# Designing a minibinder for a transposon-transfer assisting protein

The target is a transposon-transfer assisting protein from Bacillota.

Target sequence: MRFTDDEWMLMMLYSPGTRTGLIAELQTMQKSLTGRDRNLRRWTASLLTKLAEMTDAEYGALDLYPDE

Starting binder: MDYSRVIELFEELIAIIEAIEAGGDKEALIPRFRAVVDEVKAEIKRLLLEADEEDDEDQLRYLMEKMGPVMKYVGRPGNHAAHILRDLIKRLRQ

This is the structural model for those sequences.
């Protein structure tokens, strides 16, 4: 799965450590976005689609914090 | 952009970490730390929304870049988390 730099940064900010938890956090943020939040709306929608298409194992293999 | 609230929250996290490191009551301090982390998440979200609503993509990306790594370290209160937070406060004040 390929993520844009913006999507990657959103994952770093919102991930509680699991794919399903990240989906829940992003859905909660999405509810608060307005029409003026164009970039966050676009990036969040794209990221949610990609997360739904991957497995928990694929998510767990991501290196969200590469300097650990 | 006004970072005074998020800096205040970072300073509170640092204070809680220092109390834990000094042998304070973890049973009381850990729940307080987690509550402040929740406030940090809310304030970071508010700042991101402000930058996006101003149509300032560079500011939005700057915030995500600077705030993103902090979430890795605030899950585990310790000296490293306090160091990262102090460095971020210094950069935000510039």

All structures and binding effects here are computational predictions, not experimental measurements.

1. What does R61E, a charge reversal in the binder's helix 3, do? Predicted affinity rises sharply, and this mutant becomes the parent. Arg61 lay against the target's Asp6 and Trp43, forming a salt bridge with Asp6; Glu61 instead hydrogen-bonds to target Asn39. The binder also shifts, bringing its Lys41 and Lys45 against target Leu13, so the gain may owe more to the new placement than to any single bond.

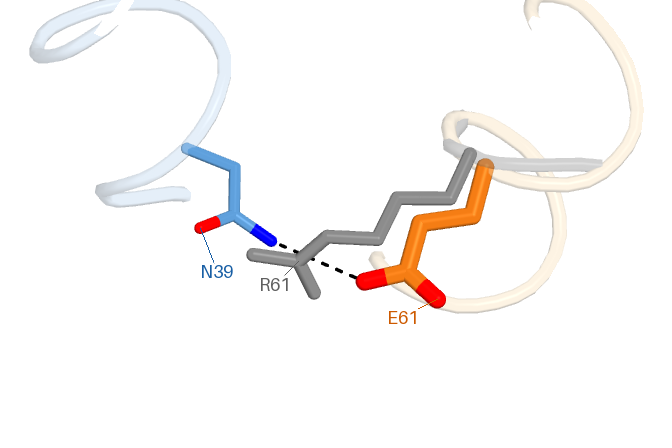
R61E beside target Asn39, with the old side chain in gray, the new one in orange and target residues in blue. These views use one predicted model apiece and draw its polar contacts as dashes; the text counts only contacts that most of the models share.

2. How does D52M in helix 2 fare? The modelled interaction gets weaker. Asp52 rests on target Leu33 and Leu40 and hydrogen-bonds to the backbone of the Thr34 and Gly35 loop. Methionine touches target Met29, Ser32 and Leu33 but cannot reproduce those bonds, which suggests that polar anchoring is worth more here than hydrophobic surface.

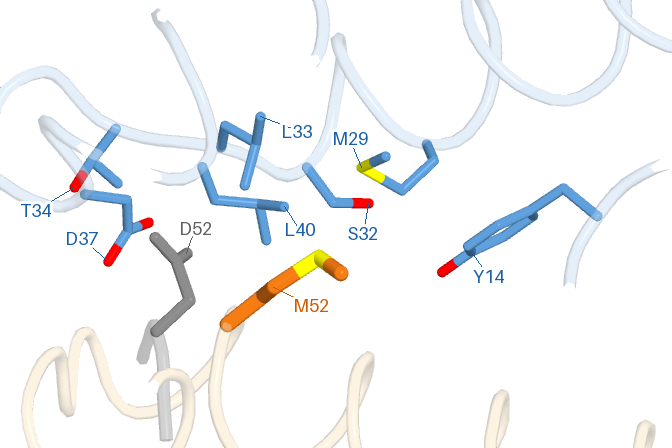
D52M with target Tyr14, Met29, Ser32, Leu33, Thr34, Asp37 and Leu40.

3. What happens with E53N, one position along? Predicted affinity falls steeply. Glu53 only grazes target Thr34, and Asn53 makes no lasting contact. The binder shifts, however, and its Asp52 loses hold of target Leu33, Thr34 and Gly35, so the cost is probably indirect.

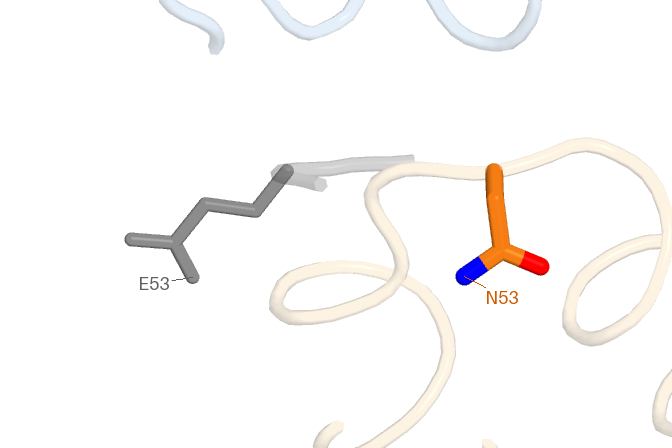
E53N, with no target residue near enough to be drawn.

4. What comes of L63A in helix 3? There is a large decrease in predicted affinity, and the mutant cannot be placed reliably on the target. Leu63 hardly reaches target Met9, so its interface contact does not explain this. It may instead support the binder's own helix packing.

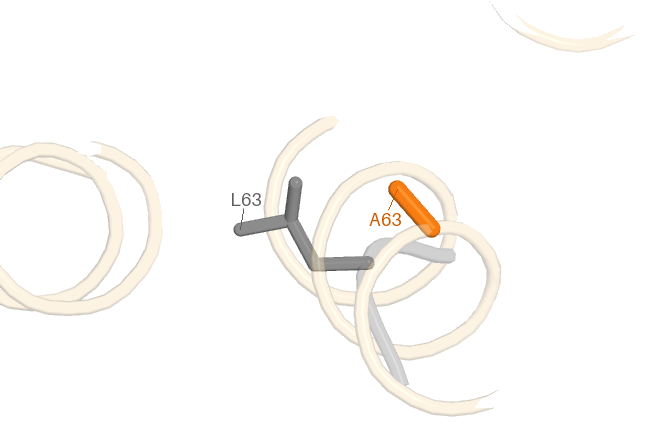
L63A, with no target residue near enough to be drawn.

5. What if K41R exchanges one positive side chain for another in helix 2? Predicted affinity increases, making this the new parent. Lys41 lay against target Leu13 and Tyr65 and hydrogen-bonded to the tyrosine. Arg41 keeps the Leu13 contact and bonds to the backbone of target Met12, where a carbonyl near the end of a helix plausibly suits arginine's broad donor group. Binder Glu61 loses its bond to target Asn39, so that bond appears dispensable.

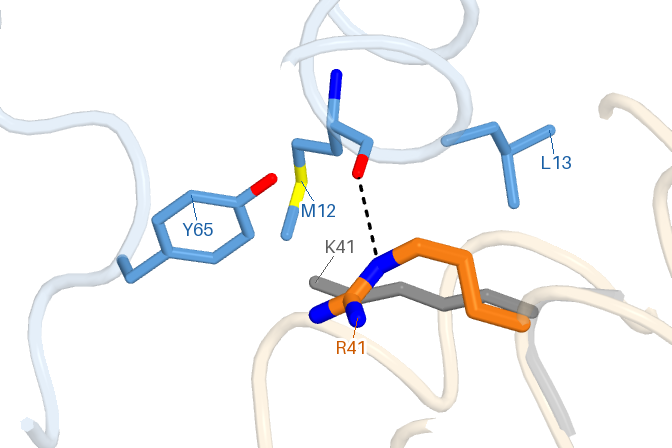
K41R with target Met12, Leu13 and Tyr65.

6. How does helix 3 respond to P69Y? The modelled interaction gets much weaker, with no dependable bound arrangement. Pro69 sits against target Met9. Tyrosine may be too bulky for that spot, or proline's constraint on the backbone may help shape the helix.

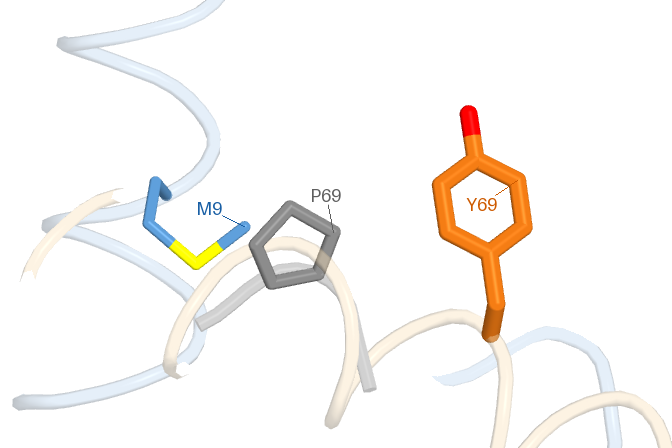
P69Y with target Met9.

7. What is the effect of E57Q, also in helix 3? Predicted affinity drops a long way, and the placement becomes uncertain. Glu57 hydrogen-bonds to target Asn39 while lying near the like charge of target Asp37. Glutamine would remove that repulsion and could still form hydrogen bonds, so the loss suggests that the carboxylate itself matters.

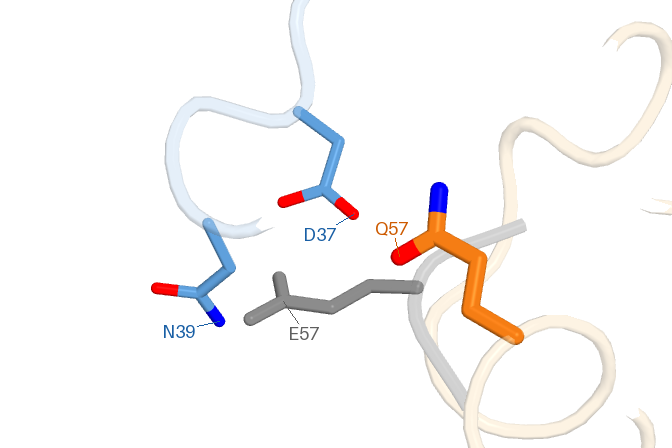
E57Q with target Asp37 and Asn39.

8. Does K72L, further along helix 3, make a difference? Predicted affinity is essentially unchanged, and the parent keeps its lysine. Both side chains rest on target Met12. The contact probably needs only a stretch of hydrocarbon, which either can supply.

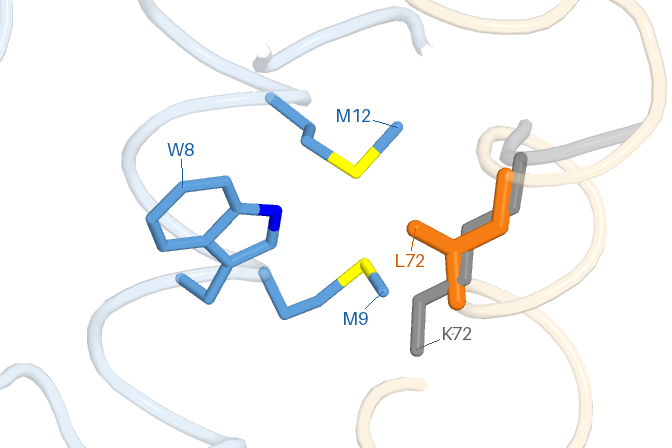
K72L with target Trp8, Met9 and Met12.

9. What does L60R do in the same helix? The modelled interaction becomes far weaker, and no convincing complex emerges. Leu60 lies against target Asp37 and Leu40. Although arginine might in principle pair with the aspartate, a long, charged side chain probably fits poorly against the hydrophobic Leu40.

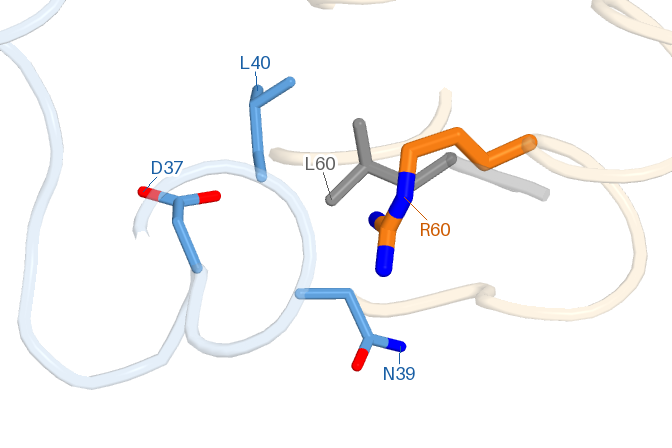
L60R with target Asp37, Asn39 and Leu40.

10. Where does L48F in helix 2 lead? Predicted affinity falls markedly. Leu48 just brushes target Leu13 and Tyr14, whereas Phe48 presses on Leu13. Binder Met64 meanwhile loses contact with target Leu10, so the ring may disturb the neighboring fit more than it improves its own.

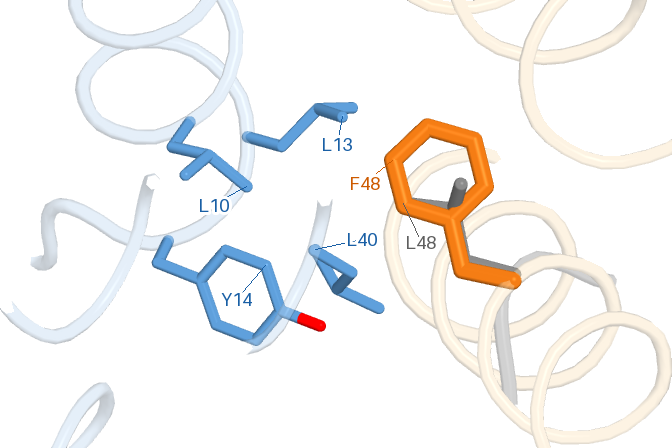
L48F with target Leu10, Leu13, Tyr14 and Leu40.

11. What about L49A at the next position? Predicted affinity decreases greatly, and the binder finds no well-defined position. Leu49 only skims target Met29, Ser32 and Leu33. Such light contacts hardly account for the loss, though leucine may fill space that helps seat helix 2.

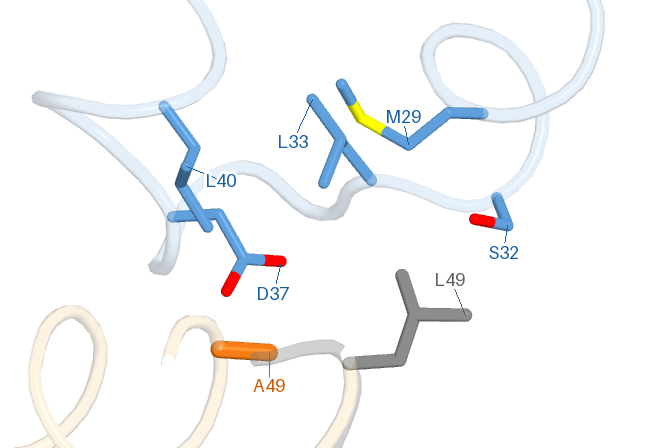
L49A with target Met29, Ser32, Leu33, Asp37 and Leu40.

12. How does I44Y, earlier in helix 2, turn out? The modelled interaction is much weaker, with no trustworthy placement. Ile44 meets target Leu13 in a contact between two branched hydrophobic side chains. A larger ring with a polar tip probably cannot fit the same space.

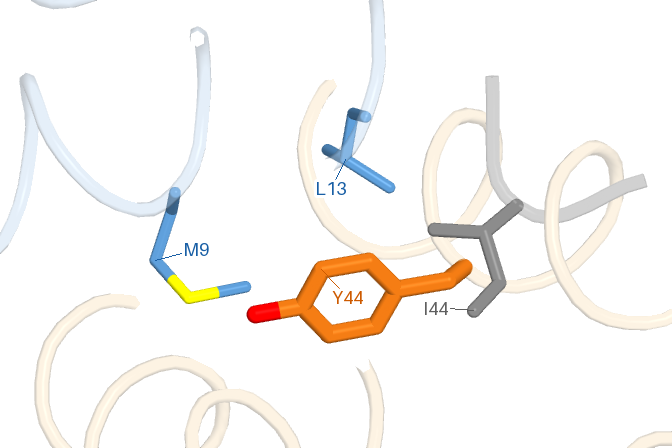
I44Y with target Met9 and Leu13.

13. What does E53M bring? Predicted affinity falls heavily, and the bound arrangement is left uncertain. The faint contact between Glu53 and target Thr34 offers little explanation. Since both asparagine and methionine lose ground, the negative charge may matter, perhaps through longer-range attraction to the arginines in the target's nearby loop.

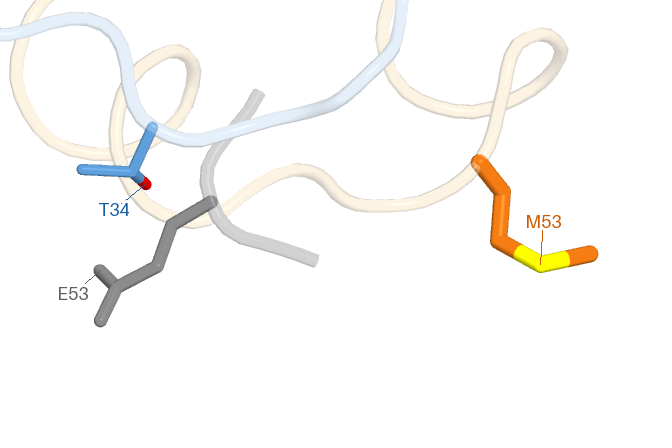
E53M with target Thr34.

14. And what of L49Y? The result is a large fall in predicted affinity. Leucine's light contacts with target Met29, Ser32 and Leu33 give way to equally light ones with Tyr14 and Met29. The contacts do not settle the cause, but losses with both alanine and tyrosine suggest a need for a medium-sized aliphatic side chain.

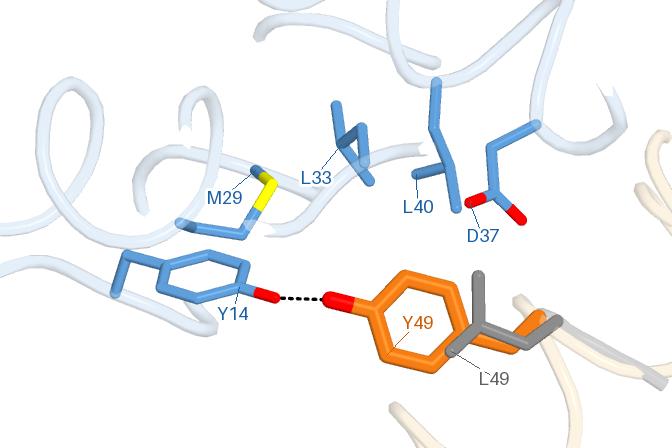
L49Y with target Tyr14, Met29, Leu33, Asp37 and Leu40.

15. What follows from D55E, in the loop between helices 2 and 3? The modelled interaction gets stronger, and the mutation is carried forward. Asp55 lay against target Gly35 and Arg36, bonding to the backbone of Arg36. Glu55 forms a salt bridge with target Arg38, probably helped by its extra reach. Binder Leu49 also settles against target Met29, and binder Glu57 is no longer close to the like-charged target Asp37.

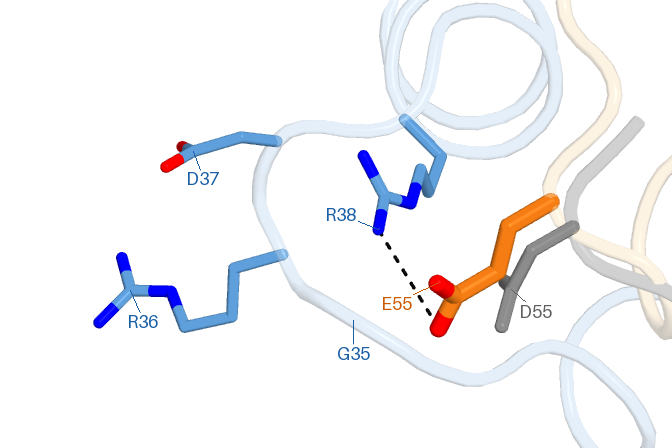
D55E with target Gly35, Arg36, Asp37 and Arg38.

16. How does K45R in helix 2 compare with the parent? Predicted affinity rises, and this mutant takes over as parent. Arg45 keeps lysine's contacts with target Leu13 and Tyr14 and adds a hydrogen bond to the Leu13 backbone. Binder Arg41 also gains bonds to the backbone of target Leu13 and Ser15. The arginines appear to work together in capping the end of this target helix.

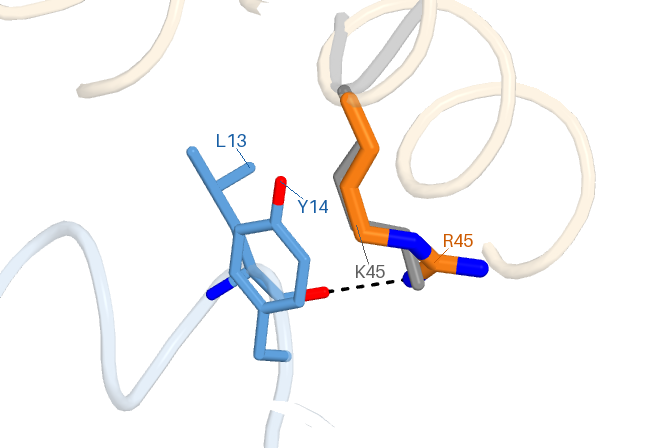
K45R with target Leu13 and Tyr14.

17. What happens when M64K places a charge in helix 3? Predicted affinity decreases. Met64 nestles among target Asp6, Met9, Leu10 and Trp43. Lys64 forms a salt bridge with Asp6 but gives up Leu10, and binder Asp52 loses its contacts with target Leu33 and Thr34. The ion pair apparently does not repay the disruption at this largely hydrophobic site.

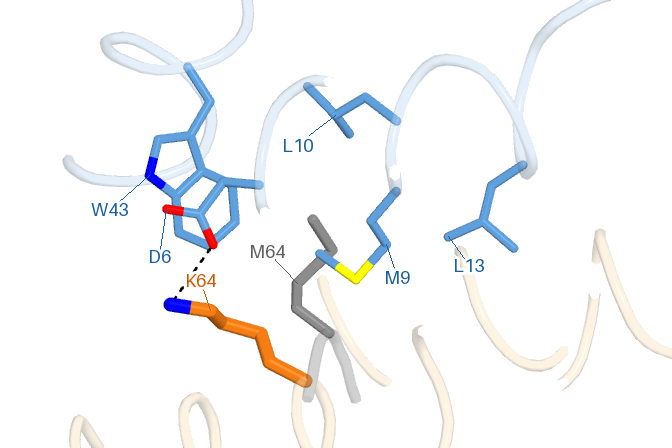
M64K with target Asp6, Met9, Leu10, Leu13 and Trp43.

18. How does E57Q behave in the present parent? Once again the modelled interaction gets far weaker, and no reliable placement is found. Glu57 still hydrogen-bonds to target Asn39, now without target Asp37 close by. The same result in two backgrounds supports the idea that a neutral amide cannot stand in for the carboxylate.

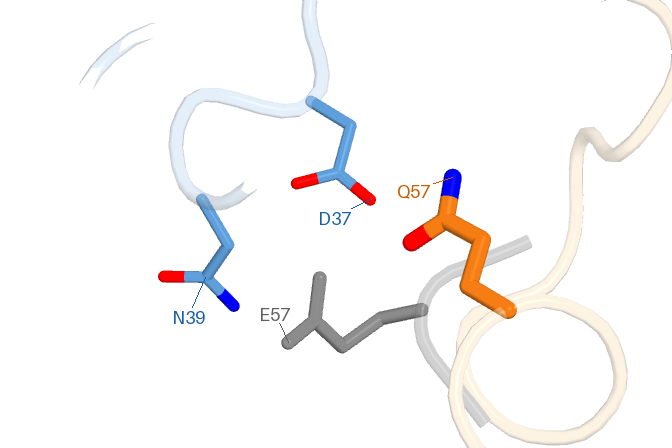
E57Q with target Asp37 and Asn39.

19. What does E57D, which keeps the charge on a shorter side chain, do? Predicted affinity falls, though less than with glutamine, and the parent stays. Asp57 loses the hydrogen bond to target Asn39 and sits near the like-charged target Asp37. This position seems to need both glutamate's charge and its length.

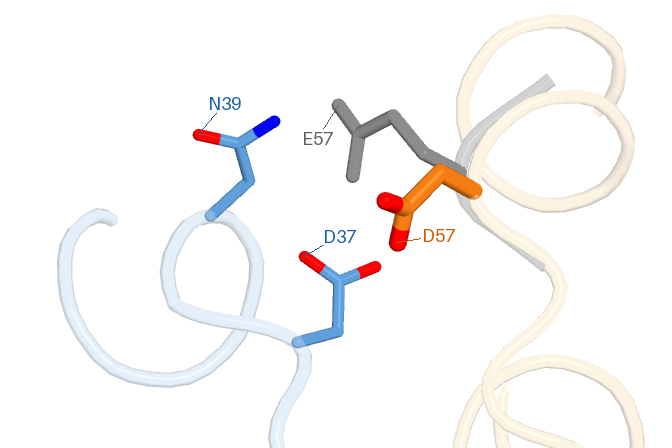
E57D with target Asp37 and Asn39.

The best design overall is R61E+K41R+D55E+K45R. Its predicted affinity is far above that of the starting binder, and its interface is modelled with confidence.

Final binder: MDYSRVIELFEELIAIIEAIEAGGDKEALIPRFRAVVDEVRAEIRRLLLEADEEEDEDQLEYLMEKMGPVMKYVGRPGNHAAHILRDLIKRLRQ

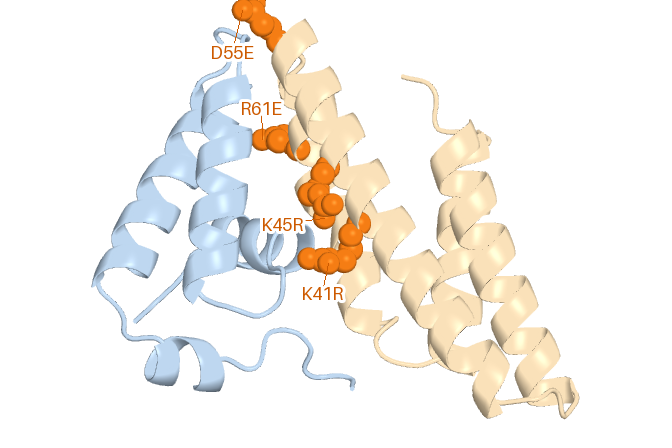
The final complex, with the target in pale blue, the binder in pale orange and the side chains that differ from the start as orange spheres.

The predictions favor a binder that covers the target's hydrophobic helical surface and anchors itself to the backbone on either side. On one side, arginines at binder positions 41 and 45 donate hydrogen bonds to the target backbone around Met12, Leu13 and Ser15. On the other, binder Asp52 holds the backbone of target Thr34 and Gly35, and binder Glu57 reaches target Asn39. Binder Glu55 pairs with a target arginine, which is Arg36 in the final model although it was Arg38 when the mutation was introduced. Glutamate is also favored at 61 and 53, apparently for indirect reasons.

Between the anchors, the models favor nonpolar side chains of moderate size: binder Ile44 on target Leu13, Leu49 on Met29, Leu60 on Leu40 and Trp43, Met64 among Met9, Leu10 and Trp43, and Pro69 on Met9. Binder Leu48 and Leu63 are worth keeping despite their slight contact, while position 72 accepts lysine or leucine against target Met12. The predictions argue against aromatic rings at 44, 48, 49 and 69, alanine at 49 and 63, positive charge at 60 and 64, neutral replacements at 52, 53 and 57, and a shorter acid at 57.